# Tuning a minibinder against a Hyphomonas HEPN domain protein

The starting design is a 64-residue helical minibinder that rests its first two helices against a RiboL-PSP-HEPN domain-containing protein from Hyphomonas. Every structure and outcome here is computed by a structure prediction model, and no binding has been measured.

Target sequence: MVPRERIGPALMAVQEGLKLARRELAGSQTDPPRRRWVPVALVSALQAGLVAALSGYESAGEGDVTDPAQPDRFAPIALLLRRARSTKYLNPPELLELPRRVVRDIETVVTARNIVLHGPDRVKIPEVNDAFRSVLQVLQQICLTHPSFPVEGHGVILSLIRDEICALERLLAPTG

Starting binder sequence: SREVRYVFFNMRVFLKYIEESGLTSDSPKWKELFGFTMKAAAGKVSPEITQAFLDRTEELDRKN

The predicted pose of the binder on its target:
């Protein structure tokens, strides 16, 4: 697939992941176990957002978003982030610049996703809301404020992504 | 061409969303999304494609 053809499907996957995260986070207010799906959905959305971001520049290639060890799979978040923050792949103003705290928060959410899918239930994940907000902040940068794509071609899906981010931020806001 | 592909993408996402959400043309959100769709389509697709999109949009507006 030509890299720029991945942008639309990837942005749809972002919106779908954010919608799932919103529904599960809202539902967790009355059904706490549903909260475990939020990191799963957010990691999925973040991966898709990074795929979209790495697909929009002129010399983008198929290998930019894939795992070298398994080229039929998208790269893990850590590798996609490294690529999005590297001048080997992108140049200013397209580089994704993230504070170290935000990178740590992303790692926390990825760890939470891994525990949900593969790990024992005994591991606690305190203060996860700040980490969720950091993932949303990255997605807002990638999709809404960063010049990563031809915006004119994706106005509908980007507006829907903005709505989901706003809704999730309201759900994550401190109540006091 | 690439521009035409973007027009079809916006049309598909718009129609899917209003069908799933139940939004009608009196909604500010409906008007915003319709605006993005028509702006992308302007001068890029045939009158026949535009009319087919408008007919489907009207049908969903009636149902919702």
């Amino acid at each position: 697939m030509v890299p720029r053809e991945r942008i639309g499907p990837a942005l749809m996957a972002v919106q779908e992941g954010l919608k799932l995260a919103r529904r599960e986070l809202a539902g967790s207010q009355t059904d706490p176990p549903r909260r475990r799906w939020v990191p799963v959905a957010l990691v999925s959305a973040l991966q898709a957002g990074l795929v979209a971001a790495l697909s929009g520049y002129e010399s983008a290639g198929e290998g930019d978003v894939t795992d070298p060890a398994q080229p039929d799979r998208f790269a893990p978040i850590a590798l996609l982030l490294r690529r999005a923050r590297s001048t080997k792949y992108l140049n200013p103003p397209e580089l994704l610049e993230l504070p170290r705290r935000v990178v740590r928060d992303i790692e926390t959410v990825v760890t939470a996703r891994n525990i949900v899918l593969h790990g024992p239930d005994r591991v606690k994940i305190p203060e996860v809301n700040d980490a969720f907000r950091s993932v949303l902040q990255v997605l807002q940068q990638i999709c809404l404020t960063h010049p990563s794509f031809p915006v004119e071609g994706h106005g509908v899906i980007l507006s829907l992504i903005r709505d989901e981010i706003c809704a999730l931020e309201r759900l994550l806001a401190p109540t006091g | 061409s690439r521009e035409v592909r973007y027009v079809f993408f916006n049309m598909r996402v718009f129609l899917k969303y209003i069908e799933e959400s139940g939004l009608t043309s009196d909604s500010p959100k409906w008007k915003e999304l319709f605006g993005f769709t028509m702006k992308a389509a302007a001068g890029k697709v045939s009158p026949e494609i535009t009319q087919a999109f408008l007919d489907r949009t009207e049908e969903l507006d009636r149902k919702n």

Along binder helix 1, Arg2 lies against target Arg4, Arg5 forms a salt bridge with target Glu5, and Tyr6 covers target Pro150, Gly153 and His154. Binder Phe9 sits among target Gly8, Met12, His154 and Ile157, while Asn10 hydrogen-bonds to the backbone of target Gly153. Further along, Val13 meets target Val156 and Ile157, and Tyr17 meets target Leu160.

From binder helix 2, Lys29 and Glu32 hydrogen-bond to target Ser159, and Lys29 also pairs with target Asp163. Binder Leu33 touches target Val156, and Phe36 lies over target Gly155 and Ser159.

## Round 1

The binder mutations R2K, R5I, V13I and E20R give a variant that underperforms the start in silico. Lys2 escapes the like charge of target Arg4, but Ile5 cannot keep the salt bridge to target Glu5, and Arg20 brings a positive charge near target Lys19. Ile13 trades target Ile157 for Met12, and binder Phe9 loses target His154. The two unfavorable charge changes may outweigh the relief at position 2.

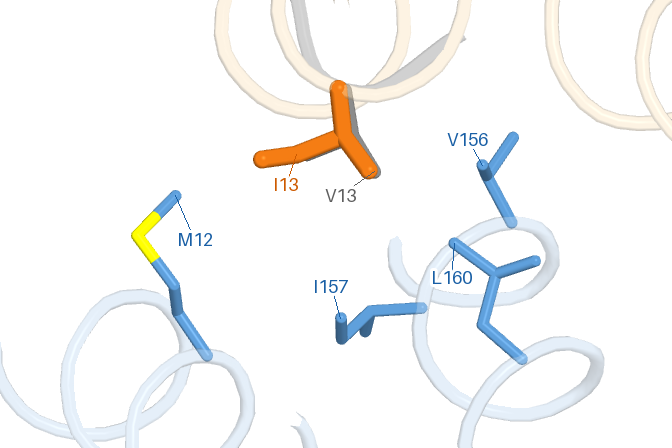
V13I beside target Met12, Val156, Ile157 and Leu160, with the old side chain gray, the new one orange and target residues blue. Throughout, dashed lines are the polar contacts of just the one model drawn; the text goes by what most predictions agree on, which may be fewer bonds.

## Round 2

With R5K and F9I, the design is far less likely to bind than the start, by the model. No reliable placement emerges, so the new contacts are unknown. Lysine keeps the charge that pairs with target Glu5, whereas isoleucine, branched close to the backbone, may fit poorly where the ring lies between target Gly8 and Ile157.

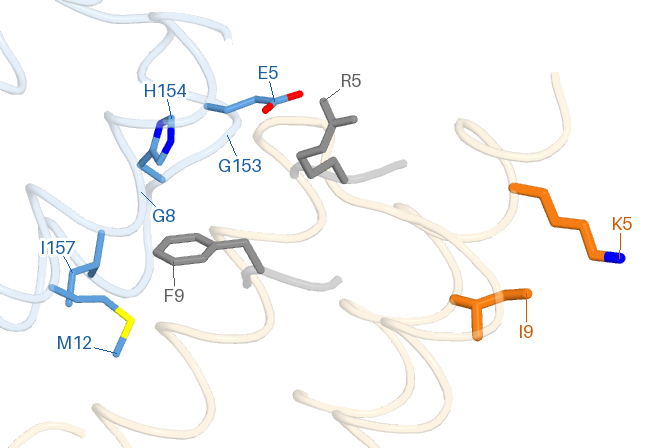
F9I and R5K laid onto the starting pose, near target Glu5, Gly8, Met12 and Ile157.

## Round 3

Combining Y6F, V13A, Y17F and F36L makes the binder underperform the start by a wide margin in silico. The model cannot dock it with confidence. Each mutation trims a side chain that touches the target: two hydroxyls go, along with bulk over target Val156 and Gly155. Modest losses like these may add up.

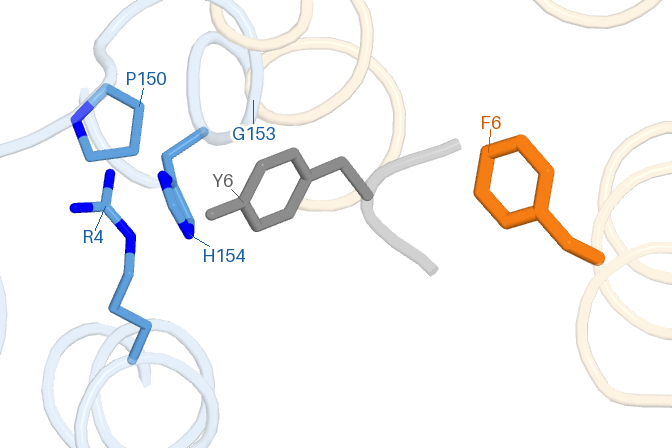
Y6F superimposed on the starting pose, with target Arg4, Pro150, Gly153 and His154.

## Round 4

Y6R and K29E leave the design much less likely to bind than the start, by the model. Its position is uncertain, but the starting contacts suggest repulsion. Glu29 would face target Asp163, turning a salt bridge into a pair of negative charges, while Arg6 removes the ring that covers target Pro150.

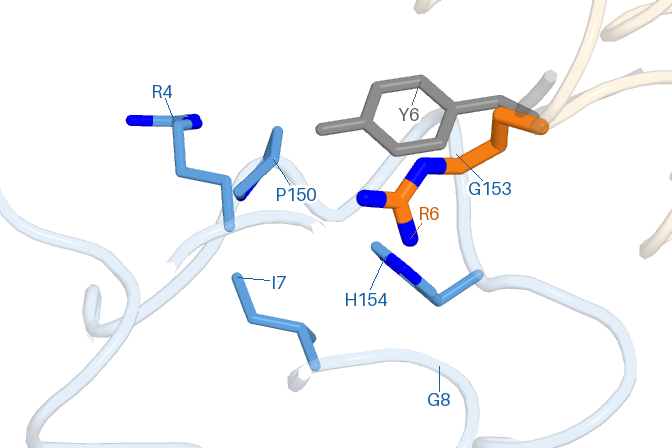
Y6R laid onto the starting pose, near target Arg4, Pro150, Gly153 and His154.

## Round 5

A variant carrying R2W, N10L, Y17M and L33Y greatly underperforms the start in silico. It has no dependable pose to inspect. Leucine at position 10 cannot make the side-chain hydrogen bond to target Gly153, and tyrosine at 33 might crowd target Val156, but any of the four could contribute.

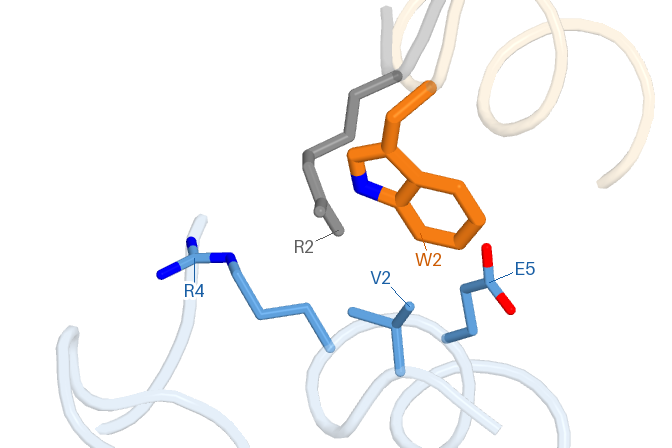
R2W overlaid on the starting pose, beside target Val2, Arg4 and Glu5.

## Round 6

F9L, N10H, Y17V and L33F together make binding far less likely than for the start, by the model. Again the placement is unresolved. The side chains facing target Met12 and Leu160 shrink while two facing target Val156 grow, which could spoil the match between the surfaces.

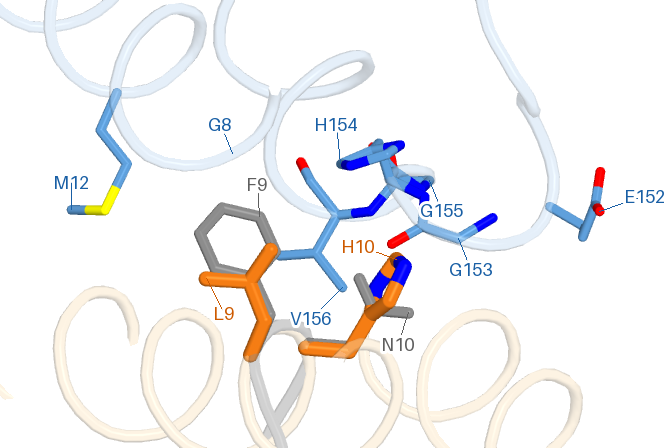
F9L and N10H laid onto the starting pose, with target Gly8, Met12 and Glu152 through Val156.

## Round 7

With N10E, K16V and S21T, the binder outperforms the start in silico, and all three are carried forward. Where Asn10 bonds to the backbone of target Gly153, Glu10 bonds to that of target Gly155, Val156 and Ile157. A carboxylate is a good partner for exposed backbone NH groups, such as those in a helix's first turn.

Binder Phe9 loses target His154, and positions 16 and 21 make no lasting contact before or after. Glu10 is therefore the most visible explanation, though it is not tested alone.

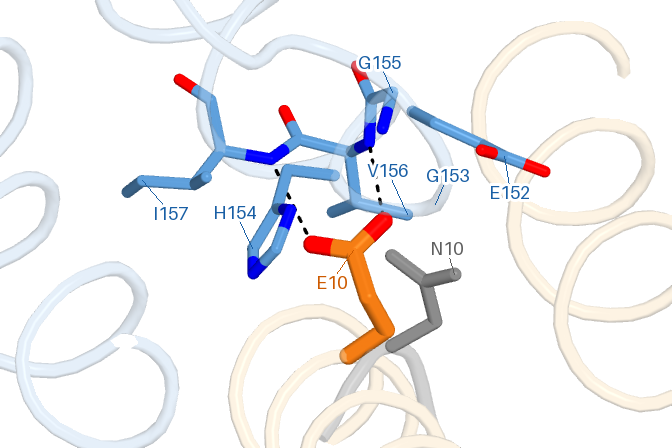
N10E beside the target stretch from Glu152 to Ile157.

## Round 8

Adding Y17S, K29R and F36L yields a design that heavily underperforms the best design so far in silico. Ser17 still touches target Leu160, with much less surface to offer. Arg29 keeps target Ser159 and Asp163 but approaches the like charge of target Arg162, and Leu36 no longer reaches Ser159. Binder Val13, Glu32 and Leu33 also lose contacts, suggesting that the disturbance spreads to unchanged neighbors.

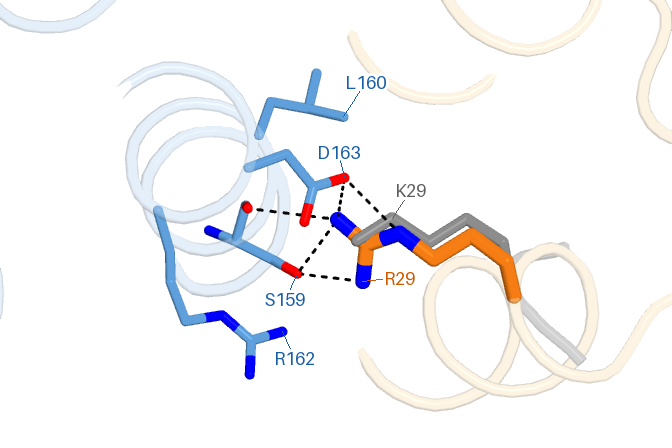
K29R with target Ser159, Leu160, Arg162 and Asp163.

## Round 9

Y6Q and Y17V make the binder far less likely to bind than the round 7 design, by the model. Gln6 exchanges packing against target Gly153 for contact with His154 and a hydrogen bond to the Glu152 backbone, while Val17 stays on target Leu160. Binder Phe9 and Glu10 both lose target Ile157, and Leu33 loses target Leu160. The tyrosine rings may help seat the residues around them.

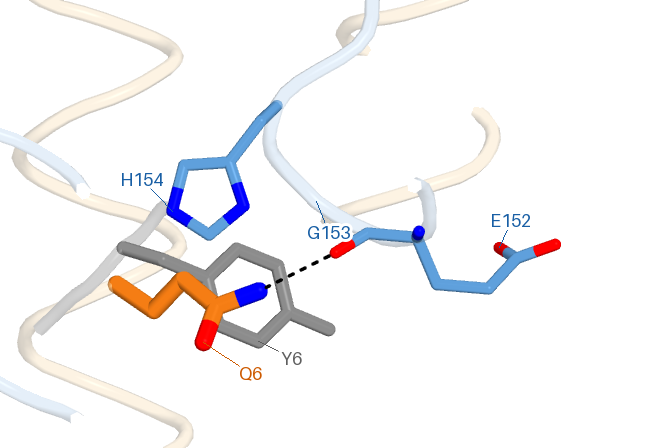
Y6Q next to target Glu152, Gly153 and His154.

## Round 10

The pair F9L and L23A outperforms the round 7 design in silico and becomes part of the best design so far. Leu9 keeps target Gly8 and Met12 and trades Ile157 for Pro9, so this patch still has a hydrophobic partner. Position 23, in a binder loop, has no regular target contact in either form, and binder Leu33 loses target Leu160. These contacts do not readily explain the gain.

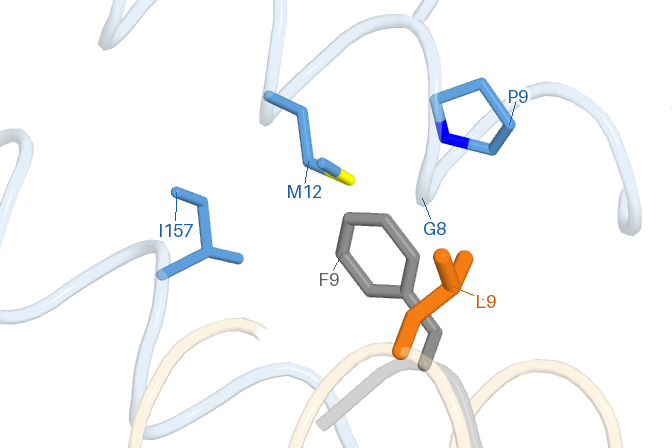
F9L among target Gly8, Pro9, Met12 and Ile157.

## Round 11

After R5A, L9F and Y17H, binding is less likely than for the round 10 design, by the model. Phe9 gives up target Pro9 and reaches His154 and Ile157. Ala5 loses what is by now only a glancing contact with target Glu5, and His17 offers target Leu160 a smaller, more polar ring. The cost may lie at 5 or 17, so this round cannot rank phenylalanine against leucine.

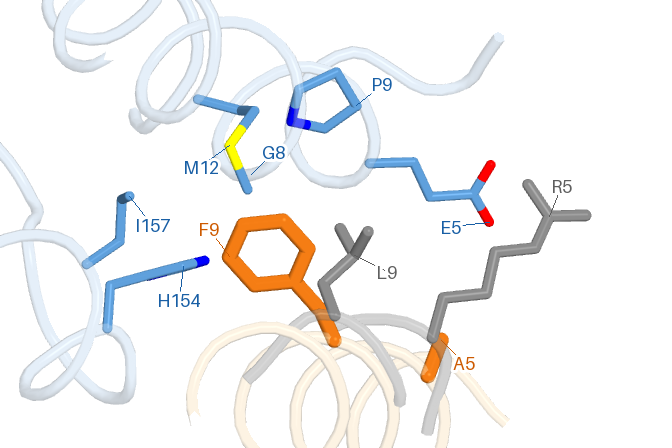
L9F and R5A with target Glu5, Gly8, Pro9, Met12, His154 and Ile157.

## Round 12

E10N with F36I performs about level with the round 10 design in silico, and neither mutation is kept. Asn10 bonds to the backbone of target Gly153 and Val156, replacing glutamate's hold on Gly155 through Ile157. Ile36 covers target Gly155 and Val156 as Phe36 does. Both may be adequate substitutes, or their effects may cancel.

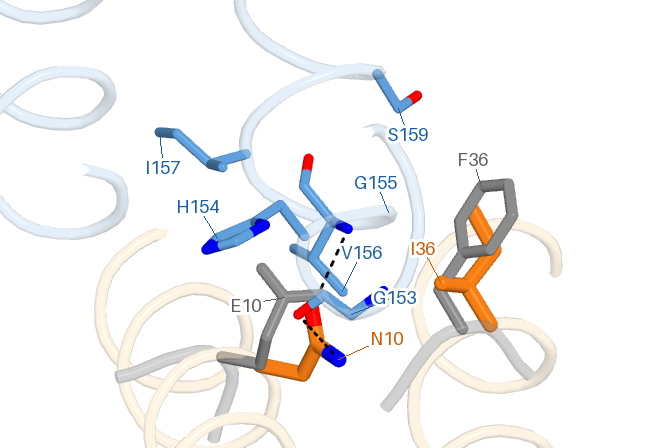
E10N and F36I beside target Gly153 through Ile157 and Ser159.

## Round 13

E10F and D61L produce a variant that sharply underperforms the best design so far in silico. The model finds no convincing arrangement of the two proteins. Binder Asp61, in helix 3, has no stable target contact to lose, so the likelier cause is Phe10, whose ring cannot replace the hydrogen bonds to the target backbone.

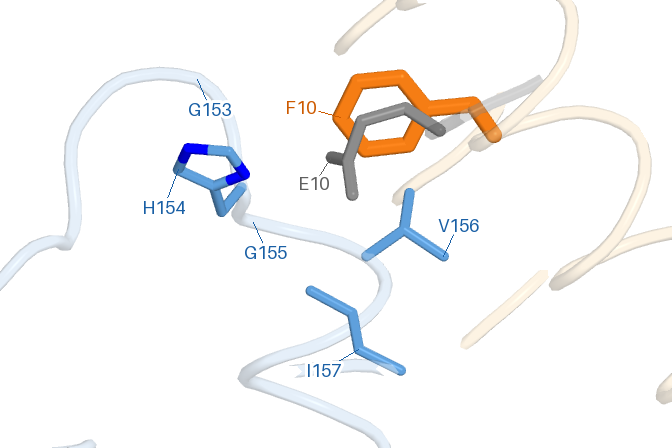
E10F laid onto the round 10 pose, with target Gly153 through Ile157.

## Round 14

With E10R and E20Q, the binder is much less likely to bind than the round 10 design, by the model. No trustworthy pose results. Arginine's side chain donates hydrogen bonds where the target backbone appears to want an acceptor. Gln20 also removes the charge behind a salt bridge from binder Glu20 to target Lys19.

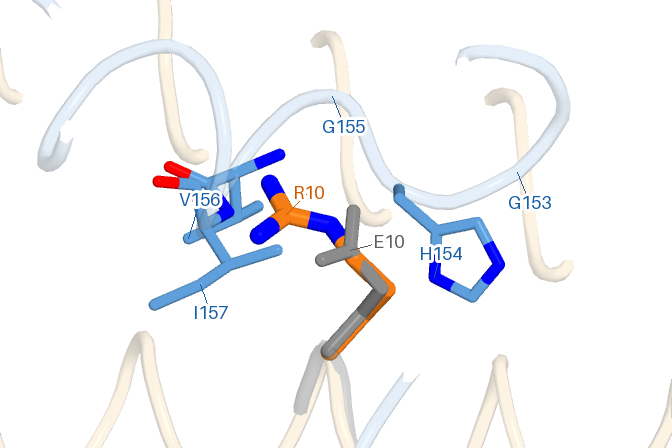
E10R superimposed on the round 10 pose, with target Gly153 through Ile157.

## Round 15

The combination L9F, E10N, V16K and F36I outperforms the round 10 design in silico, and all four are carried forward. Phe9 leaves target Pro9 to span Gly8, Met12, His154 and Ile157. Asn10 retains backbone bonds to target Gly155 and Val156, and Ile36 covers those same residues. Unlike Val16, binder Lys16 engages the target, lying against Met12 and forming a salt bridge with Glu16, albeit near Lys19. Target Arg162 now pairs with binder Glu32, though it also sits near binder Lys29.

Since E10N and F36I together are neutral in round 12, adding L9F and V16K appears to tip the balance, although their shares cannot be separated.

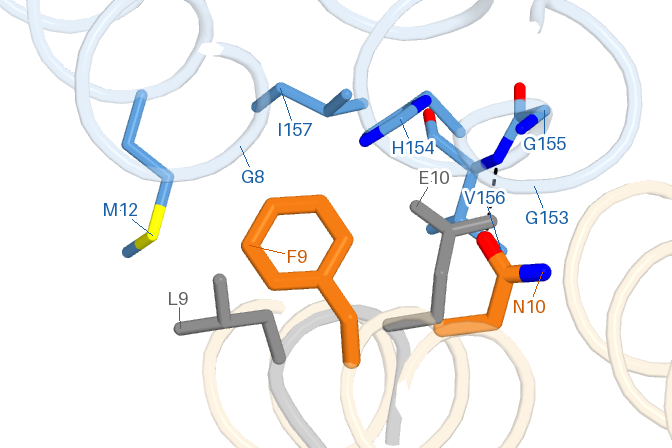
E10N and L9F with target Gly8, Met12 and Gly153 through Ile157.

## Round 16

N10F and I36L make binding far less likely than for the round 15 design, by the model. Phe10 lies along target Gly153 through Val156 but makes none of asparagine's hydrogen bonds. Leu36 loses target Gly155, and binder Glu32 parts from target Arg162. Broader contact at position 10 seems a poor substitute for satisfying the backbone's polar groups.

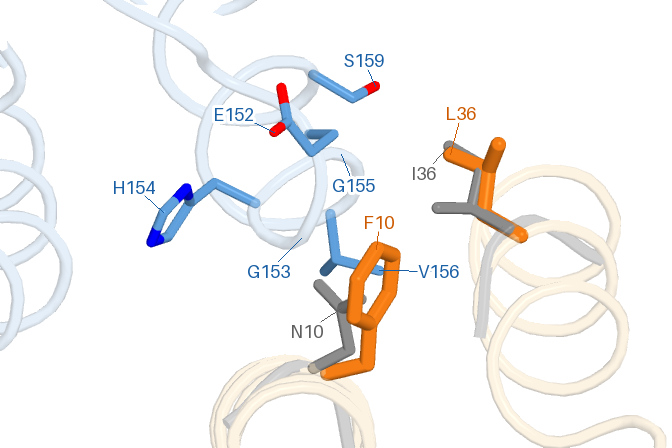
N10F and I36L beside target Glu152 through Val156 and Ser159.

## Round 17

A design with F9D and I36R underperforms the best design so far by a large margin in silico. Asp9 only grazes target Gly8, abandoning the hydrophobic contacts with Met12 and Ile157. Arg36 shifts from target Gly155 to Ser159 and comes near the positive Arg162, while binder Asn10 loses its bond to target Gly155. Both charges look ill suited to sites previously filled by nonpolar side chains.

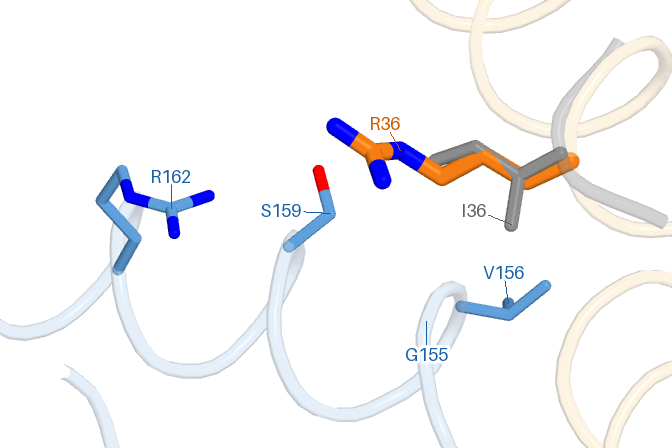
I36R with target Gly155, Val156, Ser159 and Arg162.

## Round 18

N10V plus K29D leaves the binder much less likely to bind than the round 15 design, by the model. The complex is too uncertain to read contacts from. Valine cannot supply the side-chain bonds to target Gly155 and Val156, and Asp29 would probably repel target Asp163, echoing round 4.

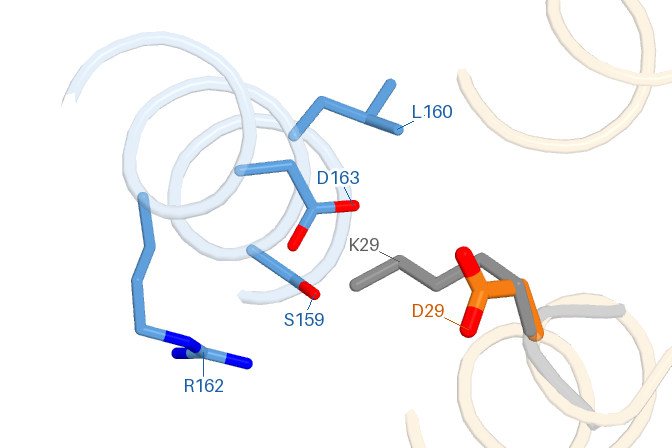
K29D laid onto the round 15 pose, near target Ser159, Leu160, Arg162 and Asp163.

## Round 19

With F9Y, L33E and K44L, the variant greatly underperforms the best design so far in silico. Tyr9 keeps phenylalanine's contacts and adds a hydrogen bond to the backbone of target Gly8, while loop position 44 has no persistent contact either way. Glu33 loses target Leu160, approaches the negative Asp163 and bonds to Ser159, which binder Glu32 releases. The new charge at 33 is the most plausible cause.

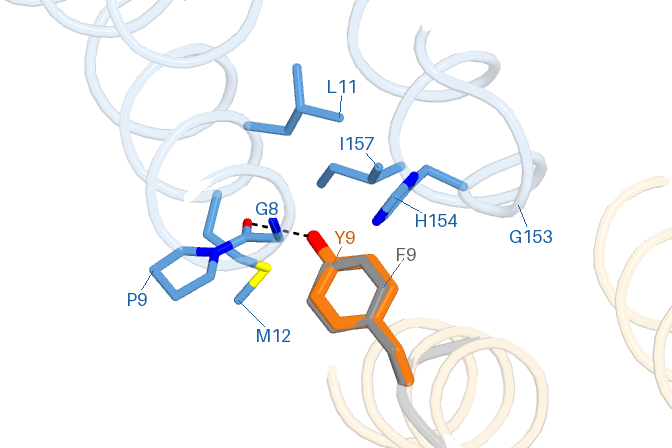
F9Y among target Gly8, Pro9, Leu11, Met12, His154 and Ile157.

## The resulting design

The round 15 design is the best overall. It far outperforms the start in silico, and its interface is predicted with confidence.

Final binder sequence: SREVRYVFFNMRVFLKYIEETGATSDSPKWKELFGITMKAAAGKVSPEITQAFLDRTEELDRKN

Positions 9, 10 and 16 have returned to their starting residues, leaving S21T, L23A and F36I as the only differences. Of these, only Ile36 consistently touches the target. Thr21 and Ala23 might influence how the helices sit, but the contacts do not establish why the predicted gain is so large.

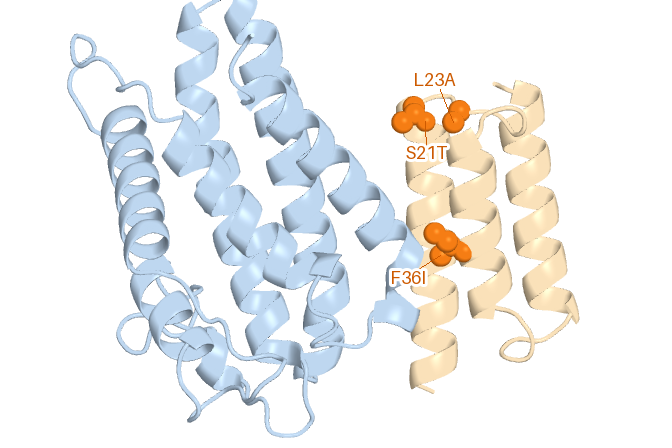
The whole final complex, with the target pale blue, the binder pale orange and side chains that differ from the start as orange spheres.

## What this target wants from a binder

The predictions favor a hydrogen-bond acceptor at binder position 10, asparagine or glutamate, facing the target backbone around Gly155 and Val156. Around it they favor nonpolar packing: phenylalanine or leucine at 9 against target Gly8 and Met12, valine at 13 and leucine at 33 against target Val156, and isoleucine or phenylalanine at 36 over target Gly155. Every leading design keeps Tyr6 by target Gly153 and Tyr17 on target Leu160.

At the edges, the best prediction pairs opposite charges: binder Arg5 with target Glu5, Lys16 with target Glu16, Glu20 with target Lys19, Lys29 with target Asp163, and Glu32 with target Arg162.

The predictions disfavor nonpolar or positive side chains at binder position 10, acids at 9, 29 or 33, arginine near target Arg162, leucine at 36, and replacement of either interface tyrosine. Because every round changes several residues at once, these preferences are inferences from recurring patterns.